# Shaping a helical minibinder against an ABM domain protein

The target was an ABM domain-containing protein from Actinomycetes, and the sequence used may represent one domain of it.

Target sequence: MTGAVTARAADVVIYVDHSDILPDRLDELKEGIRRVVAVIEEREPQLIAYGFHLDEERGRMTVTAVHPDSASLELHLGVGREEFRKLGGMITLRRIEVYGSIDERVRDLLEQKVEMLGVGEVVVTPRLAGFARTTAAR

Starting design, a 90-residue minibinder: SIRELLAALAPYLERQLARAIKAAGDPEAIARLIARLKRRQAAVENKSGGDPRFVRYREMAERIDGSSESLIEVLRELIRDVERDLRAES

Predicted structure:
Amino acid sequence: MTGAVTARAADVVIYVDHSDILPDRLDELKEGIRRVVAVIEEREPQLIAYGFHLDEERGRMTVTAVHPDSASLELHLGVGREEFRKLGGMITLRRIEVYGSIDERVRDLLEQKVEMLGVGEVVVTPRLAGFARTTAAR
Amino acid sequence: SIRELLAALAPYLERQLARAIKAAGDPEAIARLIARLKRRQAAVENKSGGDPRFVRYREMAERIDGSSESLIEVLRELIRDVERDLRAES
């Protein structure tokens, strides 16, 4: 019996956000991103995937995260709050997209994030069908 | 910029209006929408550097009395004012 930890496909939450990079802040932003990633990797062992992606030519940043469930996203929004704040002078957050199911409490936290880092929108799209092969634990 | 803040605020308000209409008759949902609107208006006012237009929008939101009717009325007024002010920025 392998009952250690499994994440069901119905529970997985995919997070994507999009930001503009402020002029002349790219090098500083790269350093900040590396520090944030290190902190999140250490503090959030449940997080399946987390990445920052820069389109330097267009001055855009995209963050992606794959969570085993909504509770992981909620934890991330709390644990990462101060780390997100450190990036606030280098980017303008335009849009958060979430695919999966979240409750109103998590929605409030997402709204607070866009308010802290920008003035964008939060769009949540429920899953109709799909699957995920995840193992939150080793 | 002020223009970018106005351009972002207009579609946000339209979505909140649609949500408020659907949530009419659900006091908990209306309370959440009111709180979110007030928080958003405070945030955009702060990012505007206290621009008088955004101060007025926040003040309009603060007048909402907790009812769905008041929320919907204020959202319609905000949408109208923001769209007018966005056009004036061009």

The site on the target ran along a largely acidic helix bearing Glu104, Arg107, Asp108, Glu111, Gln112 and Glu115. It continued through a loop of Gly118, Val119 and Gly120 into a strand at Glu121 to Val123, with Arg94 on another strand. The binder faced this surface with its first two helices. Every structure and binding effect described here was predicted by computation, not measured.

## Trial 1. Positions 15 and 47

The binder received glutamine in place of Arg15 and arginine in place of Lys47. Arg15, on helix 1, had formed a salt bridge with target Glu121, while Lys47, on helix 2, had rested against Gly118.

The variant ranked far better than the start and became the working design. Gln15 hydrogen-bonded to the backbone of target Val122, and Arg47 to that of Gly118. Binder Arg19 also gained a salt bridge with target Glu104 and contact with Arg107. Backbone hydrogen bonds probably helped fix the binder's alignment, although this trial could not divide the credit between the mutations.

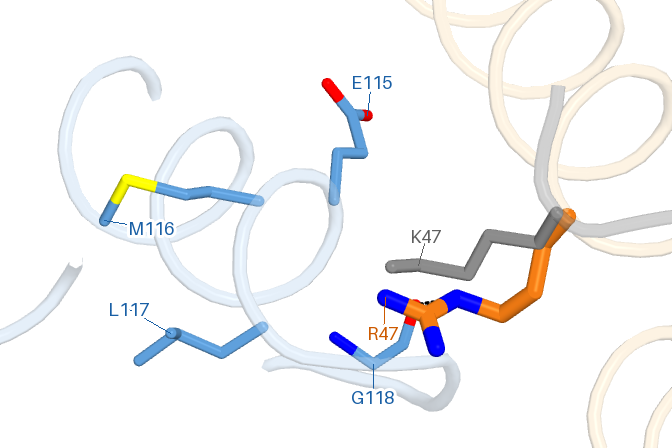
Arginine (orange) in place of Lys47 (gray), with target Glu115 to Gly118 in blue. These views use one predicted model apiece and draw its polar contacts as dashes; the text goes by what most predictions agree on, which may be fewer bonds.

## Trial 2. Position 5

Isoleucine took the place of Leu5, a helix 1 residue lying against target Val119. The result ranked better and was carried forward. Ile5 touched the same valine, so the contacts did not explain the gain, though its branched shape may have fitted more comfortably.

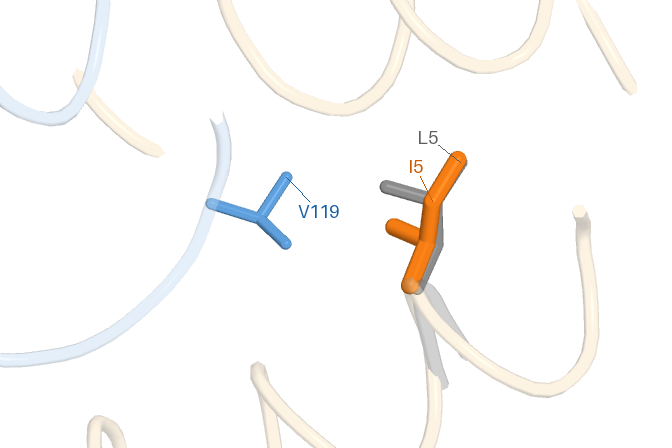
Isoleucine in place of Leu5, with target Val119.

## Trial 3. Position 15

Methionine was tried in place of Gln15, which in the working design hydrogen-bonded to target Arg107 and the Val122 backbone. This mutation ranked far worse. Methionine only grazed those residues and Glu121, and binder Arg36 lost its packing against target Asp108. Since the two side chains are similar in length, the loss probably reflected the missing amide and its hydrogen bonds.

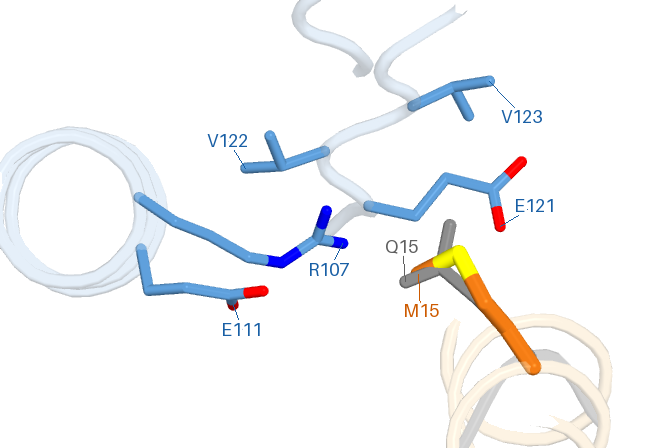
Methionine in place of Gln15, with target Arg107, Glu121 and Val122.

## Trial 4. Positions 5 and 39

Phenylalanine in place of Ile5 was paired with histidine in place of Arg39. Ile5 had touched target Val119, and Arg39, on helix 2, had formed salt bridges with Asp108 and Glu115. The pair ranked far worse, and no reliable complex was predicted. A short, mostly neutral histidine would struggle to span both carboxylates, and phenylalanine may have crowded the loop.

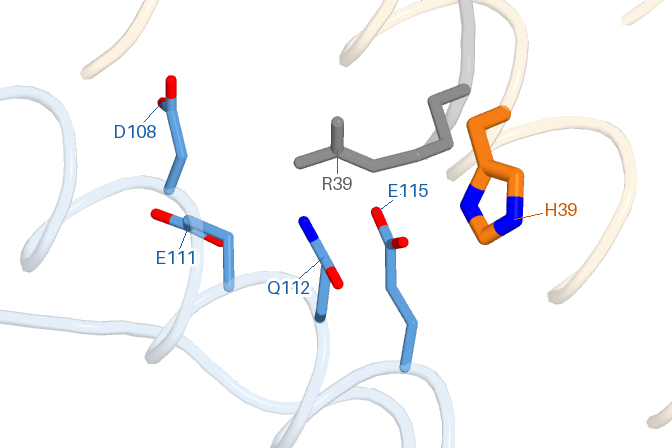
Histidine in place of Arg39, with target Asp108 and Glu115.

## Trial 5. Positions 8 and 40

Glutamine was put in place of both Ala8 and Arg40. Ala8 had sat against target Val119, while Arg40 had paired with Glu111 and Glu115 and hydrogen-bonded to the Gly120 backbone. The design ranked far worse, its placement now uncertain. Losing the arginine's link between the target's helix and loop was a plausible cause, as was extra bulk at position 8.

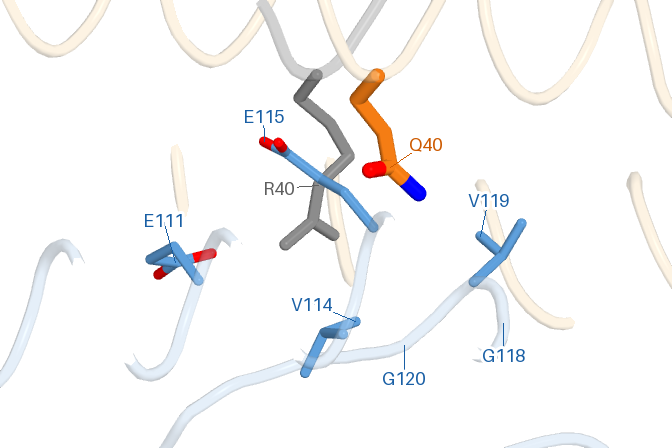
Glutamine in place of Arg40, with target Glu111, Glu115 and Gly120.

## Trial 6. Positions 15 and 47

Arginine returned in place of Gln15, alongside asparagine in place of Arg47. The outgoing residues had hydrogen-bonded to the target backbone at Val122 and Gly118, respectively. This combination ranked far worse and had no well-defined position on the target. Asparagine was probably too short to reach the loop, and the arginine may have been repelled by target Arg107.

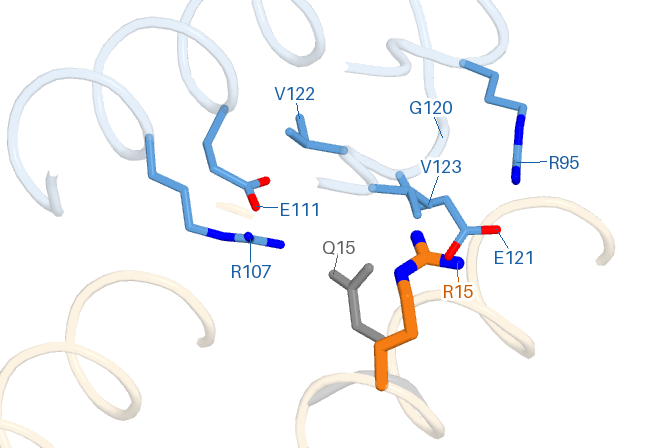
Arginine in place of Gln15, overlaid on the earlier pose, with target Arg107, Glu121 and Val122.

## Trial 7. Positions 12 and 32

The mutations were tryptophan in place of Tyr12 and glutamate in place of Arg32. Tyr12, on helix 1, had brushed target Glu111, Gly120 and Glu121, and Arg32, on helix 2, had formed a salt bridge with Glu104. Together they ranked far worse, leaving no dependable interface to inspect. Glutamate facing target Glu104 suggested charge repulsion, but neither mutation was tested alone.

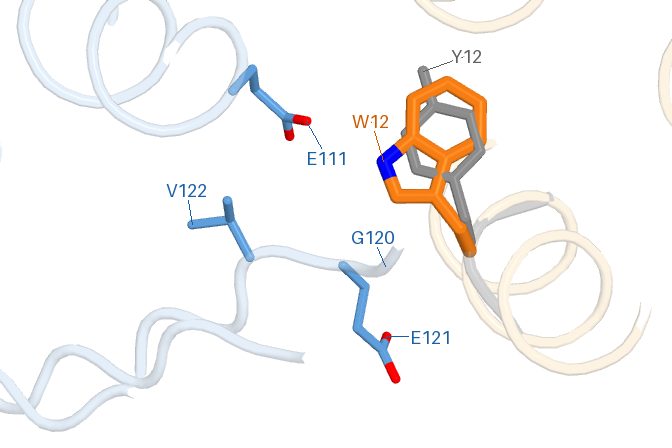
Tryptophan in place of Tyr12, overlaid on the earlier pose, with target Glu111 and Glu121.

## Trial 8. Positions 12 and 47

Arginine stood in place of Tyr12, which had skimmed the target near Glu121, and tyrosine in place of Arg47, the partner of target Gly118. The variant ranked far worse, and its docking was unresolved. A rigid ring at position 47 probably could not reproduce arginine's backbone hydrogen bond. The part played by Arg12 remained unknown.

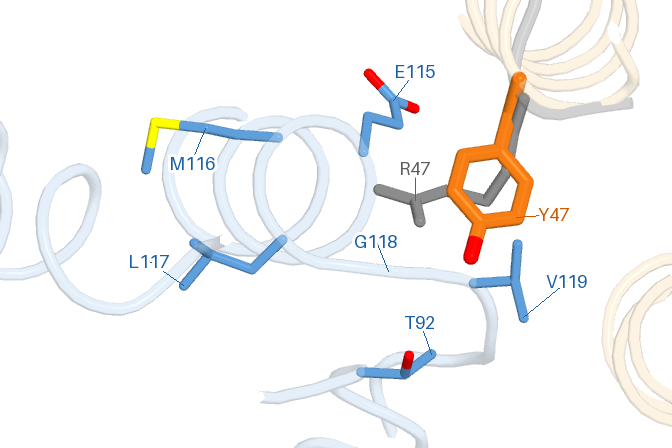
Tyrosine in place of Arg47, overlaid on the earlier pose, with target Glu115 to Val119.

## Trial 9. Positions 12 and 32

Leucine in place of the lightly engaged Tyr12 accompanied glutamine in place of Arg32, which had paired with target Glu104. The outcome was a far worse ranking, without a credible binding geometry. No negative charge had been added, so merely losing the positive one may have been costly, though losing the aromatic ring could also have mattered.

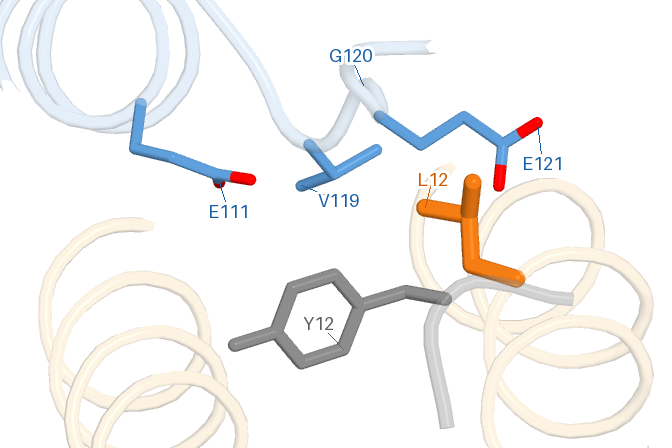
Leucine in place of Tyr12, with target Glu111 and Glu121.

## Trial 10. Positions 32 and 39

Helix 2 received alanine in place of Arg32 and glutamate in place of Arg39. Between them, these arginines had engaged target Glu104, Asp108 and Glu115. The design ranked far worse and could not be placed with confidence. Removing two positive charges and adding a negative one probably undermined attraction to the acidic helix.

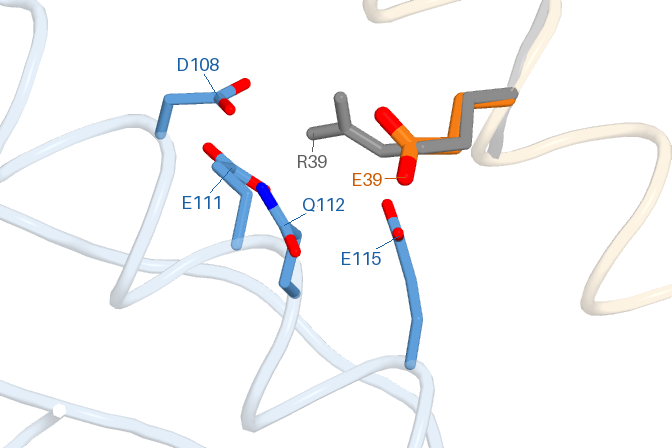
Glutamate in place of Arg39, overlaid on the earlier pose, with target Asp108 and Glu115.

## Trial 11. Positions 8 and 43

Valine went in place of Ala8 and histidine in place of Ala43. The alanines had lain against target Val119 and Glu115, respectively. This variant ranked far worse, with no clear bound arrangement. One or both positions probably approached the target too closely to admit a larger side chain.

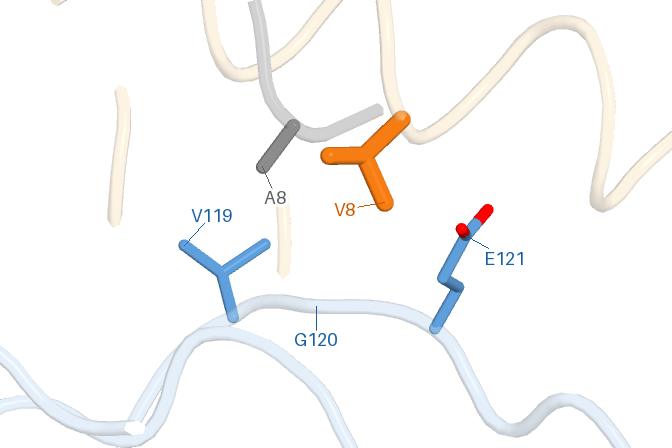
Valine in place of Ala8, with target Val119 to Glu121.

## Trial 12. Position 47

Lysine was restored in place of Arg47, which had touched target Gly118 and hydrogen-bonded to its backbone. The reversion ranked worse. Lysine instead bonded to the backbone of target Glu115 and leaned on Val119. This isolated a benefit of arginine beyond its charge, probably the reach and hydrogen-bonding geometry of its guanidinium group.

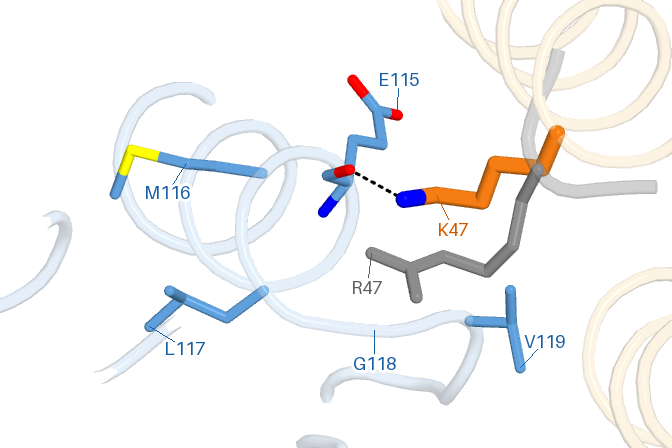
Lysine in place of Arg47, with target Glu115, Gly118 and Val119.

## Trial 13. Positions 19 and 44

Valine in place of Arg19 was combined with phenylalanine in place of Val44. Arg19 had paired with target Glu104 and lain along Arg107, while Val44 had scarcely reached Val119. The combination ranked far worse. The binder adopted a different pose, with Val19 against target Gly118 and Phe44 lacking a consistent partner. Either the lost salt bridge or the added bulk could have displaced it.

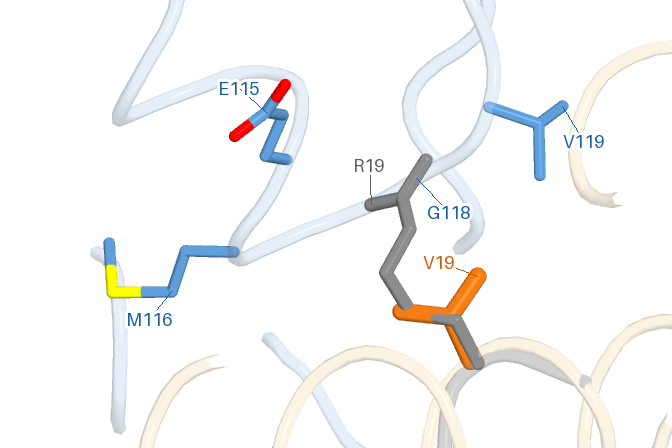
Valine in place of Arg19, with the old binder overlaid on the new pose near target Gly118 and Val119.

## Trial 14. Positions 19 and 39

Glutamine was introduced in place of Arg19 and tyrosine in place of Arg39. The first arginine had bridged to target Glu104, the second to Asp108 and Glu115. The variant ranked far worse and yielded no trustworthy complex. Both replacements can donate hydrogen bonds, but polarity without charge was apparently insufficient at one or both positions.

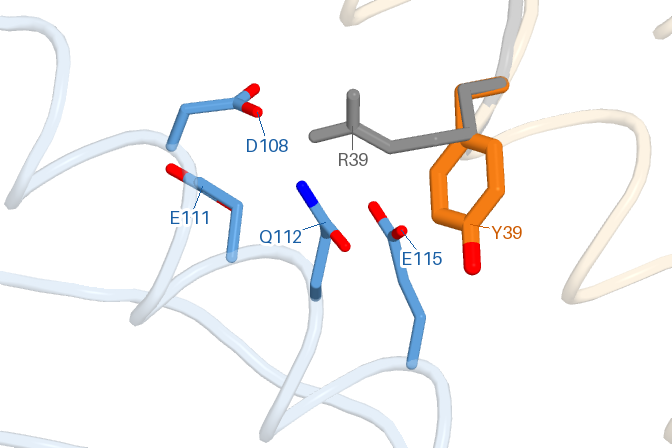
Tyrosine in place of Arg39, overlaid on the earlier pose, with target Asp108 and Glu115.

## Trial 15. Position 39

The sole mutation was isoleucine in place of Arg39, the partner of target Asp108 and Glu115. It ranked far worse, and the binder's position became indeterminate. A change here was thus enough to disrupt the predicted interface, probably because a short hydrocarbon offered nothing to either carboxylate.

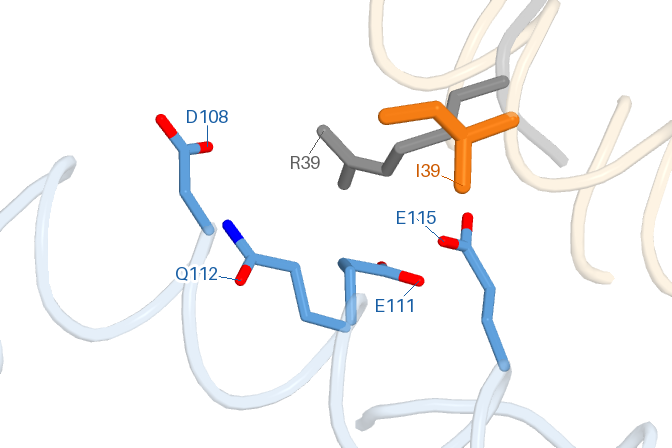
Isoleucine in place of Arg39, with target Asp108 and Glu115.

## Trial 16. Position 36

Leucine was set in place of Arg36 on helix 2. The arginine had formed salt bridges with target Glu104 and Asp108, hydrogen-bonded to the Glu104 backbone, and lain against Arg107 despite their like charges. Leucine ranked far worse. It touched only target Glu111, and binder Arg32 also lost its salt bridge to Glu104, suggesting that Arg36 had organized a wider polar network.

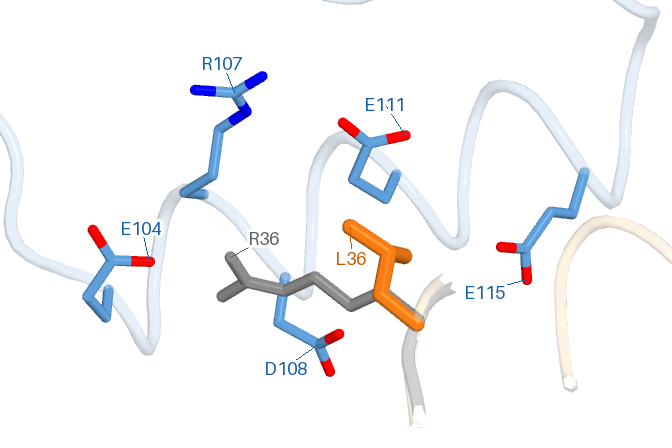
Leucine in place of Arg36, with target Glu104, Asp108 and Glu111.

## Trial 17. Position 4

Phenylalanine was tried in place of Glu4, which in the working design sat near the like-charged target Asp20. The ranking was essentially unchanged, and the mutation was not kept. The ring settled against target Arg94 and Val119, but added contact at this end of helix 1 seemed to bring no net advantage.

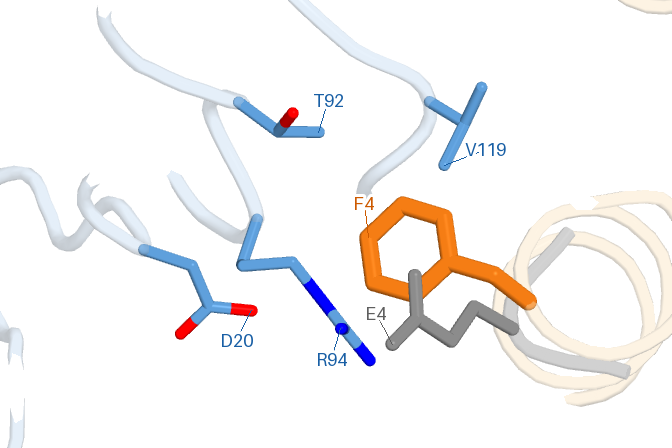
Phenylalanine in place of Glu4, with target Asp20, Arg94 and Val119.

## Trial 18. Position 47

Serine took the place of Arg47, the hydrogen-bond donor to the backbone of target Gly118. This design ranked far worse, with no convincing pose. Serine lacks both the length and the charge that lysine had retained, which may explain its larger penalty.

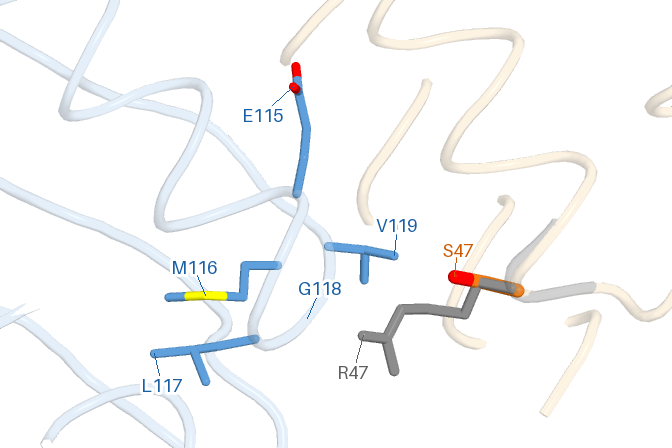
Serine in place of Arg47, overlaid on the earlier pose, with target Glu115 to Val119.

## Trial 19. Positions 12 and 83

Tryptophan in place of Tyr12 was paired with arginine in place of Glu83. Tyr12 had made only glancing contact with target Glu111, Gly120 and Glu121, and Glu83, on helix 4, had no persistent target partner.

The variant ranked better and became the working design. Trp12 hydrogen-bonded to target Glu111 and pressed against Glu121. Binder Arg39 gained contact with target Gln112, while binder Arg36 gained contact with Glu111 but lost its Asp108 packing and its bond to the Glu104 backbone. The indole plausibly helped by spanning the target's helix and strand, which would implicate Glu32 in trial 7. Arg83 made no lasting target contact, but its charge may have contributed from a distance.

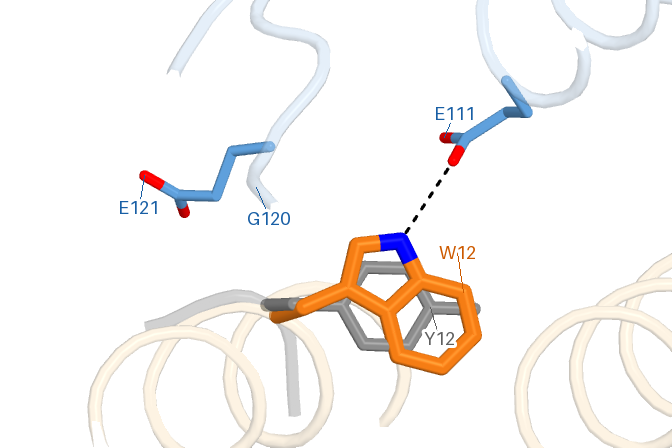
Tryptophan in place of Tyr12, with target Glu111, Gly120 and Glu121.

## The final design

The best design came from trial 19 and ranked far better than the start. It carried isoleucine in place of Leu5, tryptophan in place of Tyr12, glutamine in place of Arg15, and arginine in place of both Lys47 and Glu83.

Final sequence: SIREILAALAPWLEQQLARAIKAAGDPEAIARLIARLKRRQAAVENRSGGDPRFVRYREMAERIDGSSESLIEVLRELIRDVRRDLRAES

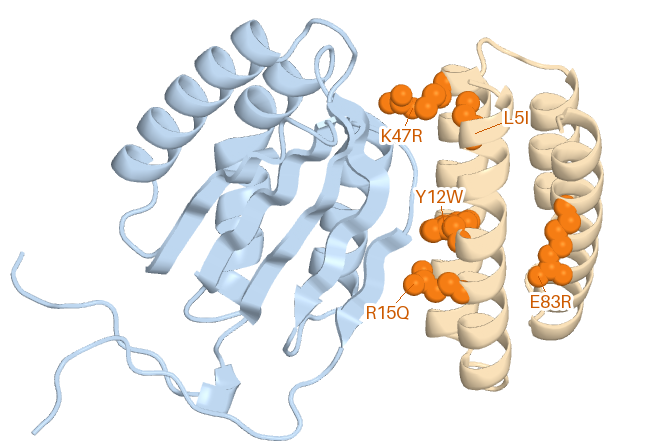
The final complex, with the target pale blue, the binder pale orange and side chains differing from the start as orange spheres.

## What this target wanted from a binder

The predictions favored a row of arginines facing the target's acidic helix. Single mutations supported binder Arg36 and Arg39, while the evidence for Arg19, Arg32 and Arg40 came only from paired changes. They also favored hydrogen bonds to the target backbone, from glutamine at position 15 to Val122 and from arginine at position 47 to Gly118.

Elsewhere on the binder, the preferred design had isoleucine at position 5, small residues at 8 and 43, and a large aromatic hydrogen-bond donor at 12, the last gained together with Arg83. Position 4 tolerated either glutamate or phenylalanine. The predictions disfavored neutralizing or reversing the interface arginines, replacing the amide at 15 with a nonpolar group, shortening the side chain at 47, and enlarging the closely seated pair of alanines.